Our target was a DUF2442 domain-containing protein from Pseudomonadota. The site on it combined a short helical stretch with neighbouring strands and loops, and the binder was an antibody Fv.

Here is the target: MHTHANAEEDRTPEIIPPITPSAPWRVREVEPRPQFRLWVRFNDGTEGDVDMAGLVRSSGAGVFAALRDEMLFRQVRLECGAVTWPGDLDLAPDAMYEAIKVHGEWVVE

And here is the starting antibody: VH: QVQLVQSGAEVKKPGESLKISCKGSGYTSTYDSIGWVRQKPGKGLEWVGIIFLDDGVTRYSPSFQGLVTFSADKSSSTAYLQWSSLQASDTAIYYCARGVIGSPVSGMEVWGQGTTVTVSS VL: QSVLTQPPSASGTPGQRVTISCSGGSSTIEKGYVNWYQQLPATAPKLLIYNNDRRPSGVSDRFSGSKSGTSASLAISGLQSVDEADYFCAALDTSTAVILFGGGTKLTVL

The two are predicted to dock like this:
Amino acid sequence: MHTHANAEEDRTPEIIPPITPSAPWRVREVEPRPQFRLWVRFNDGTEGDVDMAGLVRSSGAGVFAALRDEMLFRQVRLECGAVTWPGDLDLAPDAMYEAIKVHGEWVVE
Amino acid sequence: QVQLVQSGAEVKKPGESLKISCKGSGYTSTYDSIGWVRQKPGKGLEWVGIIFLDDGVTRYSPSFQGLVTFSADKSSSTAYLQWSSLQASDTAIYYCARGVIGSPVSGMEVWGQGTTVTVSS
Amino acid sequence: QSVLTQPPSASGTPGQRVTISCSGGSSTIEKGYVNWYQQLPATAPKLLIYNNDRRPSGVSDRFSGSKSGTSASLAISGLQSVDEADYFCAALDTSTAVILFGGGTKLTVL
């Protein structure tokens, strides 16, 4: 099953482009933290926290309800600059980047 | 340099209790977890379970549920594996391991040297 | 119940490329993330590959991981006598939230 929180903005083109800068909103590092939090760092060195507790614990969690199992939540990884979990669950890196850039964190609701 | 140092070898009789330790030193993250892995003589690796040091949450392999208990002391960076009543089938080497930074359940990067537990009557 | 299956042995000569397979299922290998461990005689295991294909710092690029469907592979290129060891795959079973190890593969360098 393939589920996305938001669409990935950049796609690899079919042709080989000239050298281009990496998109700044692509996530380069992710670490799971207690209580459904993440620490992330982006291509441009911006870093901050993502607080998923409200989303994961809510009755409206939807597909993210599976992450209530801490073993699964801590299986977080990066795919193509996006924070991803098993079952193709992911977070939009551009929304995350904007929230962290403006507020130092992203509280996901 | 992160290291995990385990307590020394133990020789016990069936029915006795035992608590072995796994102490972290060097750089350690407060967000680490400690996994426990058993290896019986001449056999492969078996996951015993995991304890998350930040909040004390545990997960046991079904094969070990009710047979062992994990605990931890965050202030000394020490995790413990405990039996209330050892059996001969518990004879094995027990490893502790620490997860990869940022994804502790995705890989056990740092391993202790192992504690040999021998249970014989 | 879920099982990760590895061949019990593998062999190669110095300089060759050897692959070790790990067969599982949908909830383990296909949807999960696969790790690989090396265990030299009388030593603790060492992480070689995590998250399917990532190498920890200090692991030679002669080691690589991949997966396709419900099968994963560890490849060792430029085989050396020091690679003679037991190799284990591991994965979190996403349906039960437990970590499984494969039975191990004893690699002999001829």

Every structure and binding change here came from a computer model's assessment of each variant's interface, and none was measured. Numbering ran sequentially along each chain, without an antibody numbering scheme.

At the start, the target's helical Met71 lay among heavy-chain Trp47, Ile50, Phe52, Arg59 and Val105 and light-chain Leu92, Ala97 and Ile99. Heavy-chain Arg59 and Asp54 formed salt bridges with target Asp69 and Arg74, respectively. On the flanks, heavy-chain Tyr31 rested against target Arg33 and Pro34, and light-chain Tyr33 against target Gln75, Arg77 and Pro86.

We began with light-chain Y33R, which was predicted to leave the antibody far less able to bind the target. This CDR-L1 tyrosine had both lain against target Arg77 and hydrogen-bonded to it. Arginine may have brought repulsion in this setting, but the variant could not be placed reliably, so that remained a guess. The starting design stayed as the current lead.

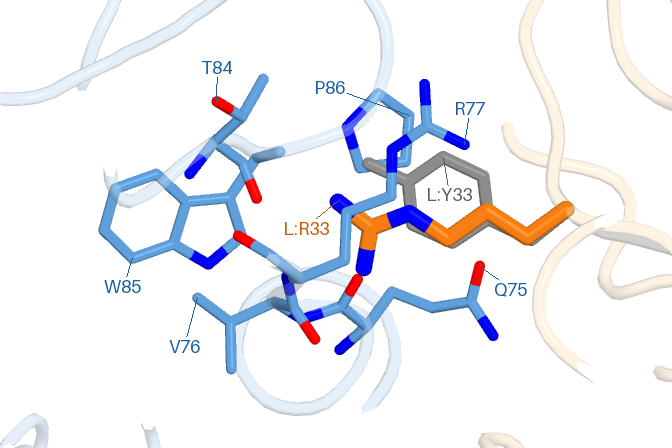
Light-chain Y33R is overlaid on the earlier pose near target Gln75, Arg77 and Pro86, with the old side chain gray, the new one orange and target residues blue. The close-ups each come from a single predicted structure, whose polar contacts are dashed; the text counts only contacts that most of the models share.

Following heavy-chain V57L/I101P in round two, the antibody was modelled to bind more strongly. In CDR-H2, Val57 had only grazed target Glu70, whereas the longer leucine reached Glu70, Met71 and Arg74. In CDR-H3, proline gave up isoleucine's contact with target Glu31, and some packing on Met71 and Arg74 disappeared elsewhere. Better coverage of the helix was a plausible explanation, though neither edit was tested alone. Both were carried forward.

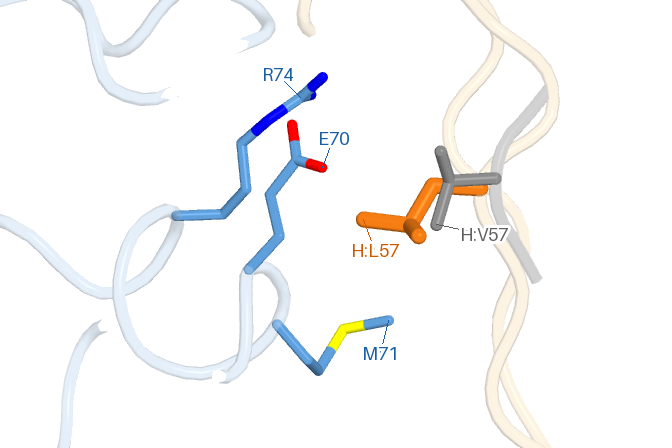
Heavy-chain V57L is shown by target Glu70, Met71 and Arg74, with the old binder overlaid on the new pose.

Let's talk about round three, heavy-chain L57N with light-chain A97L. The pair hurt predicted binding. Asparagine traded leucine's packing along the helix for a hydrogen bond to target Glu70, while the new CDR-L3 leucine met target Asp69 instead of Met71 and Leu72. Both edits sacrificed nonpolar contact, which perhaps outweighed packing gained elsewhere. Neither was kept.

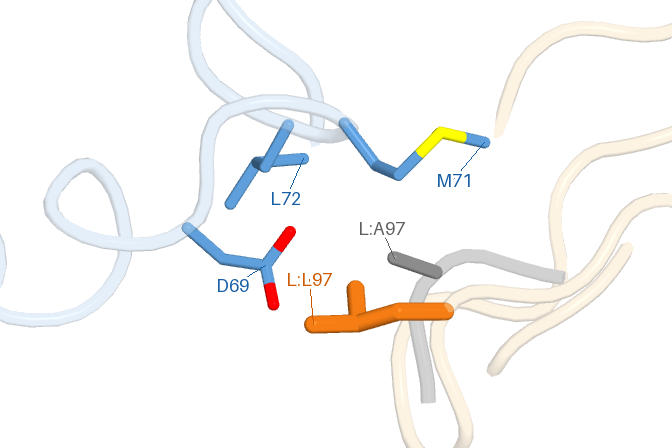
Light-chain A97L is shown with target Asp69, Met71 and Leu72.

Round four combined heavy-chain Y31E/F52Q with light-chain Y33E/D53Q, and the current lead was expected to remain the better binder by far. The variant had no dependable placement. It had lost the aromatic rings that covered target Arg33, Met71, Arg74, Arg77 and Pro86, while light-chain Asp53 had merely brushed target His2. Losing those broad surfaces seemed the likelier cause, but the blame could not be divided.

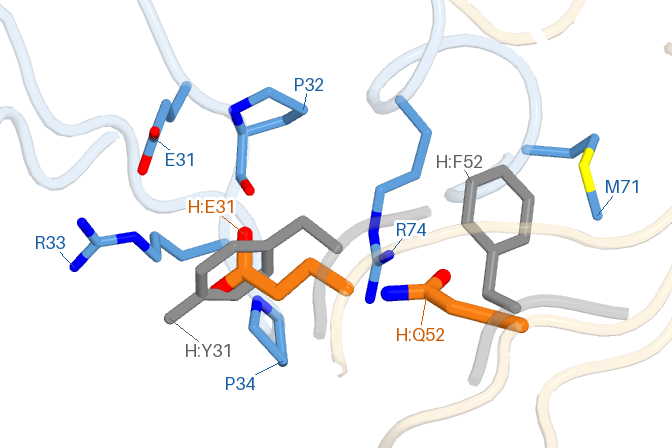
Heavy-chain Y31E/F52Q is overlaid on the earlier pose near target Arg33, Met71 and Arg74.

Computed affinity following round five, heavy-chain S103N with light-chain T28N, turned out higher. Heavy-chain residue 103 exchanged a faint contact with target Val76 for one with Leu78, light-chain residue 28 had no consistent partner either way, and light-chain Ala97 lost touch with target Leu72. The contacts did not explain the gain. Both edits joined the current lead.

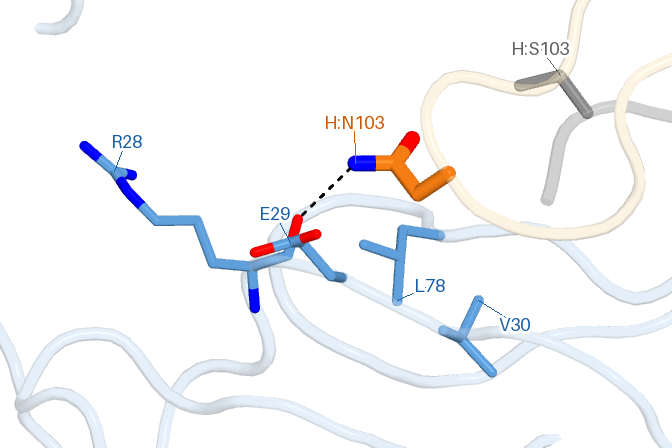
Heavy-chain S103N is shown near target Val30 and Leu78, with the old binder overlaid on the new pose.

Round six's variant, heavy-chain S29A with light-chain G32L, was predicted to be far less able to bind. The serine had only skimmed target Glu31, and the glycine had made no lasting contact. No trustworthy complex emerged to explain the loss. Glycine permits tight spaces and backbone shapes that leucine does not, so CDR-L1 may have been disturbed. The pair was dropped.

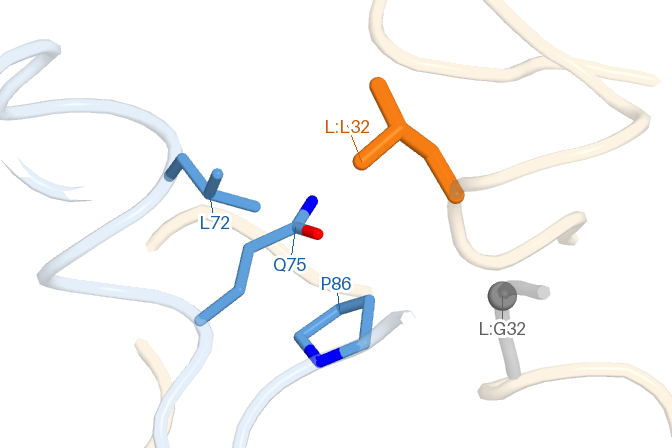
Light-chain G32L is shown with target Leu72, Gln75 and Pro86.

Following light-chain A97V alone in round seven, modelled binding was stronger. Alanine had touched target Met71; valine also reached Leu72, and light-chain Tyr33 gained a hydrogen bond to target Glu79. A compact branched side chain appeared to suit this hydrophobic patch, whereas the longer leucine in round three's pair had ended up against Asp69. Valine was carried forward.

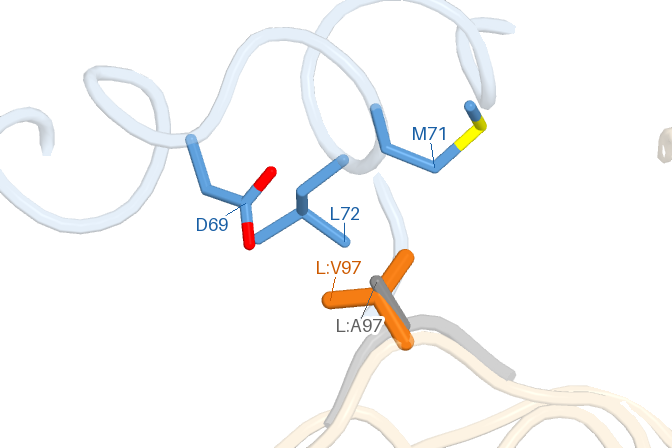
Light-chain A97V is shown with target Asp69, Met71 and Leu72.

Let's turn to round eight, heavy-chain F52Q/R59I. It hurt predicted binding badly and was discarded. Phe52 had covered target Met71 and Arg74, while Arg59 had paired with target Asp69 and leaned on Met71. The variant's position was uncertain, but removing an aromatic surface and a salt bridge together probably undermined the hold around the helix.

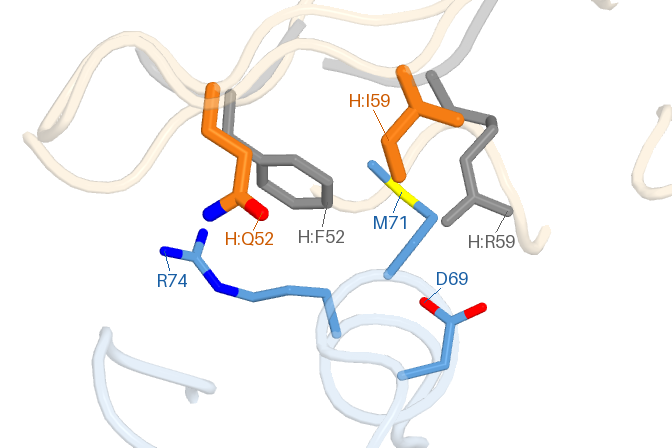
Heavy-chain F52Q/R59I is overlaid on the earlier pose near target Asp69, Met71 and Arg74.

Against round nine's light-chain Y33D/R54L, the current lead was expected to stay the better binder. Tyr33 had lain along target Arg77 and hydrogen-bonded to Glu79. Aspartate made a salt bridge with Arg77 but also sat near the negative Glu79, while light-chain residue 54 had no regular contact before or after. Repulsion and lost packing may have cost more than the bridge offered.

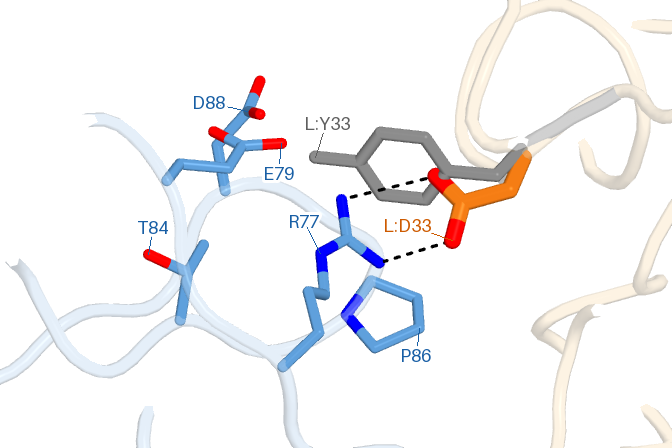
Light-chain Y33D is shown with target Arg77, Glu79 and Pro86.

Predicted affinity following heavy-chain Y31S in round ten came out lower. The CDR-H1 tyrosine had spanned target Glu31 and Arg33, but serine scarcely reached Pro32. Light-chain Tyr33 also lost its hydrogen bond to target Glu79. This strand seemed to reward a ring broad enough to lie across its long side chains, and tyrosine stayed.

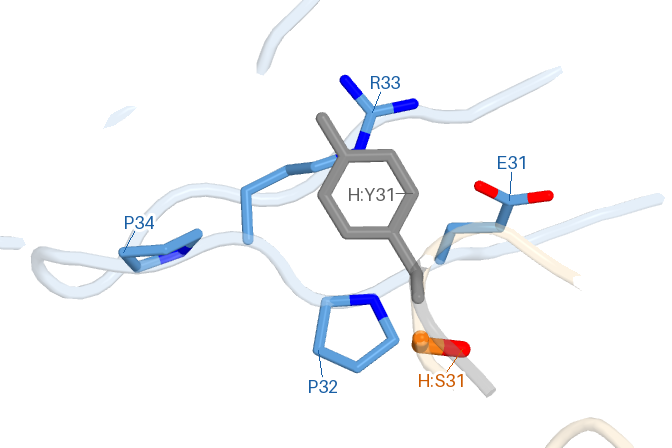
Heavy-chain Y31S is shown with target Glu31, Pro32 and Arg33.

Round eleven's heavy-chain I50L/F52Y was computed to leave the antibody about as able to bind as before. Leucine still met target Met71, and tyrosine preserved the ring's contacts with Met71 and Arg74. Tyr52 added a hydrogen bond to target Gln75, while the one between light-chain Tyr33 and target Glu79 vanished. These conservative edits looked like an even trade and were not adopted.

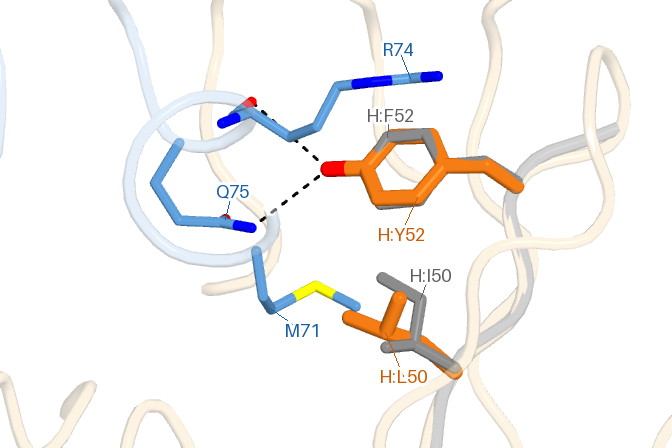
Heavy-chain I50L/F52Y is shown with target Met71, Arg74 and Gln75.

Following heavy-chain S29F/G102N with light-chain R54M/L92F in round twelve, predicted binding was far weaker. Light-chain Phe92 added target Met71 and Leu72 to leucine's partners, Gln75 and Pro86, and packing grew elsewhere too. However, hydrogen bonds were lost between heavy-chain Ser29 and target Glu31, and between light-chain Tyr33 and target Glu79. Heavy-chain residue 102 remained marginal, and light-chain residue 54 uninvolved. The contacts did not clearly account for so large a drop, and all four edits were set aside.

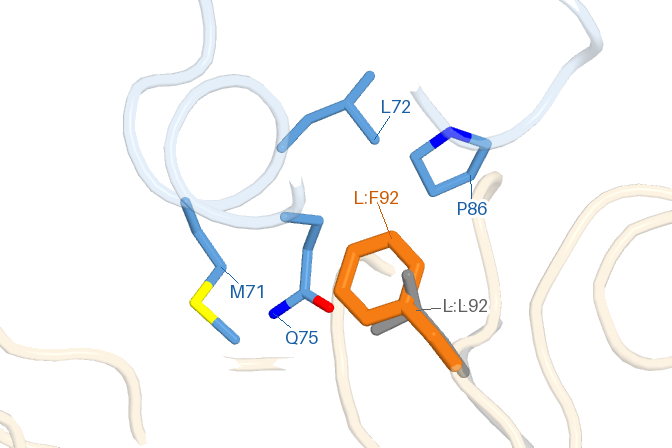
Light-chain L92F is shown with target Met71, Leu72, Gln75 and Pro86.

Now consider round thirteen, heavy-chain S33A/D54Y/G56S/G99I. It helped modelled binding. At position 54, a salt bridge with target Arg74 gave way to tyrosine resting on target Pro34, and aromatic rings often pair well with proline. The other edited positions had no persistent target contact but might have shaped the loops, so the credit belonged to the set. All four entered the current lead.

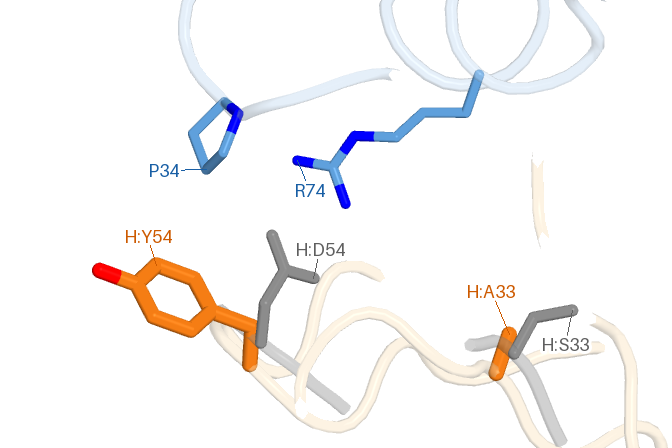
Heavy-chain S33A/D54Y is shown with target Pro34 and Arg74.

Faced with heavy-chain G102S in round fourteen, the current lead was expected to remain the better binder. Glycine had lightly touched target Val30 and Val76, while serine brushed only Val30. Light-chain Tyr33 even gained a hydrogen bond to target Arg77, so the contacts explained little. Perhaps CDR-H3 depended on glycine's small size or flexibility.

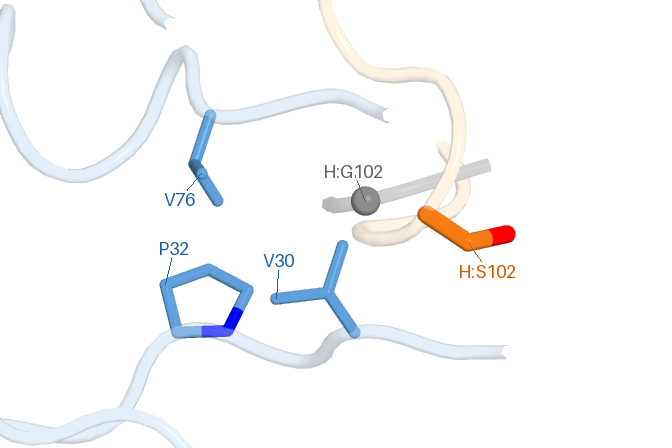
Heavy-chain G102S is shown with target Val30, Pro32 and Val76.

Computed affinity following light-chain Y33R/T94I in round fifteen was essentially unchanged. Arginine replaced tyrosine's packing and hydrogen bond with a salt bridge to target Glu79. Isoleucine settled against target Pro86, which threonine had hardly reached, and heavy-chain Ser106 met target Arg77. Remember that Y33R alone had fared far worse in the starting design: its cost apparently depended on the accompanying edit or the changed background. The current lead stood.

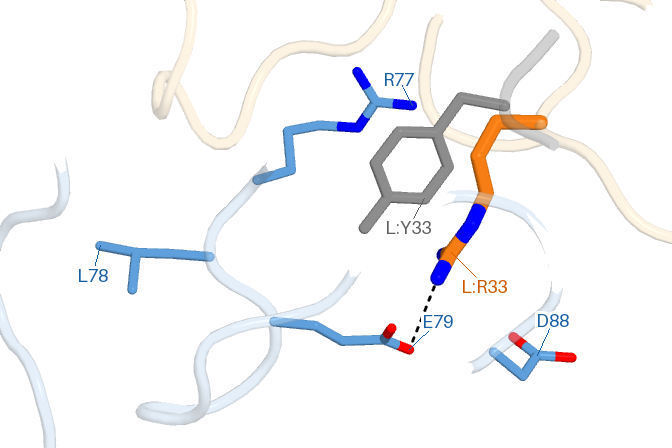
Light-chain Y33R is shown with target Arg77, Glu79 and Asp88.

Round sixteen's heavy-chain Y31D/Y54D was predicted to leave the antibody less able to bind. Asp54 recovered its salt bridge with target Arg74 but surrendered the packing on Pro34. Asp31 lost tyrosine's contacts with target Glu31 and Arg33 and put a negative charge beside Glu31. This again suggested that the strand preferred aromatic cover, and both tyrosines were retained.

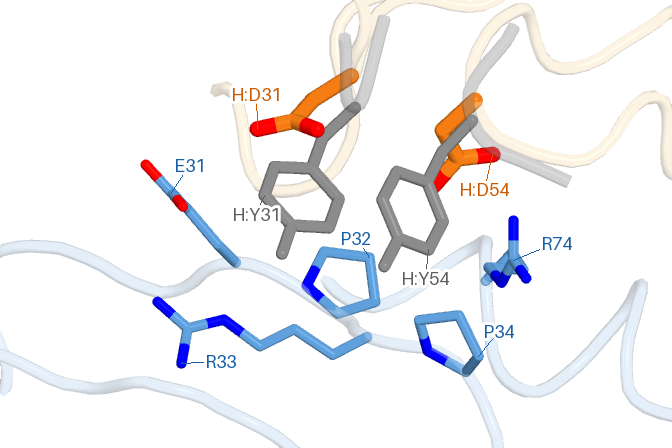
Heavy-chain Y31D/Y54D is shown with target Glu31, Arg33, Pro34 and Arg74.

Following heavy-chain T58W/G102F in round seventeen, the antibody was modelled to bind far more weakly. Residue 58 still only grazed target Met71. Phe102 went well beyond glycine's light touch, pressing on target Val30, Glu31, Pro32 and Val76 and forming a backbone hydrogen bond with Val76. But the antibody shifted: heavy-chain Tyr31 left target Glu31 and picked up Pro32 and Arg74, while heavy-chain Tyr54 and Pro101 lost target Pro34 and Pro32, respectively. Added bulk may have displaced more useful contacts. Neither edit was kept.

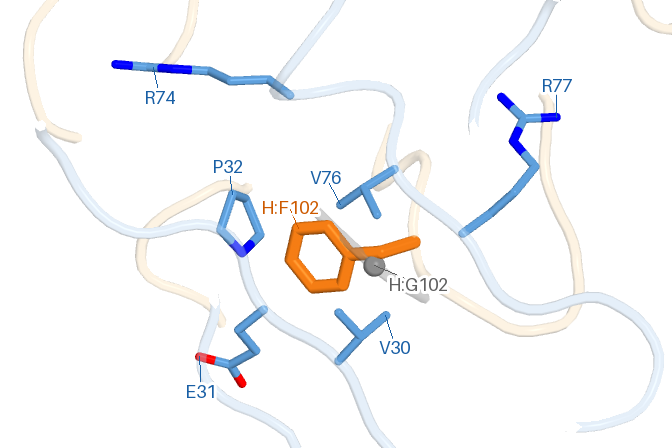
Heavy-chain G102F is shown with target Val30, Glu31, Pro32 and Val76.

Let's look at heavy-chain P101L in round eighteen. It hurt predicted binding. Proline, which by then rested on target Pro32, gave way to a leucine that met target Gln75 and Arg74 instead, and heavy-chain Tyr31 lost its contact with target Glu31. Proline's rigidity may have held CDR-H3 in a helpful shape. It stayed.

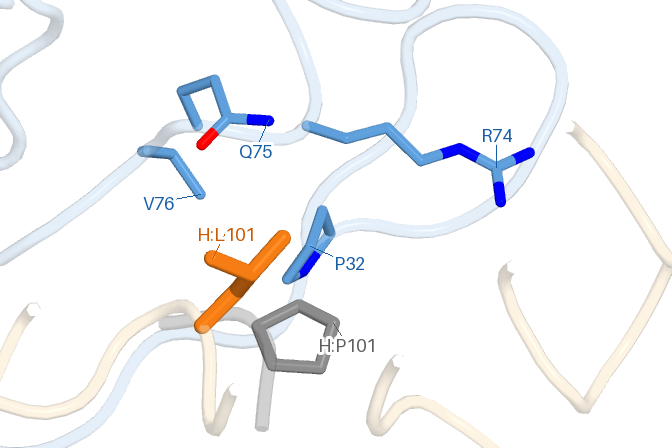
Heavy-chain P101L is shown with target Pro32, Arg74 and Gln75.

The best design overall was therefore the one from round thirteen, carrying heavy-chain S33A/D54Y/G56S/V57L/G99I/I101P/S103N and light-chain T28N/A97V. Its interface was modelled with confidence, and its predicted binding was far better than the starting antibody's.

Here is its sequence: VH: QVQLVQSGAEVKKPGESLKISCKGSGYTSTYDAIGWVRQKPGKGLEWVGIIFLYDSLTRYSPSFQGLVTFSADKSSSTAYLQWSSLQASDTAIYYCARIVPGNPVSGMEVWGQGTTVTVSS VL: QSVLTQPPSASGTPGQRVTISCSGGSSNIEKGYVNWYQQLPATAPKLLIYNNDRRPSGVSDRFSGSKSGTSASLAISGLQSVDEADYFCAALDTSTVVILFGGGTKLTVL

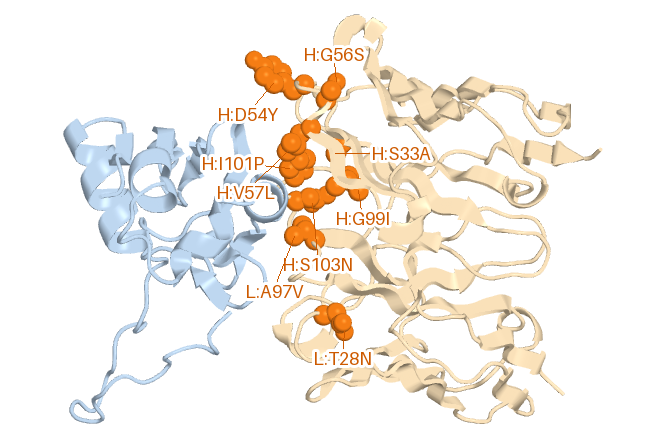
The whole final complex is shown with the target pale blue, the binder pale orange and side chains that differ from the start as orange spheres.

So what did this target want? At the helix, the predictions favored hydrophobic cover for target Met71 and its neighbours: an aliphatic residue at heavy-chain 50, an aromatic ring at heavy-chain 52, leucine at heavy-chain 57 and a compact valine at light-chain 97. Of the retained edits, only that valine was introduced alone. In the best design, salt bridges bordered this patch, joining heavy-chain Arg59 to target Asp69 and heavy-chain Asp55 to target Arg74, while light-chain Leu92 covered target Gln75 and Pro86.

Along target Glu31 to Pro34, the predictions favored tyrosine at heavy-chain 31, proline at heavy-chain 101 and, as part of a set of edits, tyrosine at heavy-chain 54. Beside the oppositely charged target Arg77 and Glu79, light-chain Tyr33 supplied both packing and a hydrogen bond, and arginine matched it only in one combination.

Finally, the predictions argued against exchanging the contact rings for small polar or acidic side chains, and against replacing heavy-chain Gly102 or, less certainly, light-chain Gly32. An extra contact or salt bridge was no guarantee of better predicted binding, particularly when existing packing was lost along the way.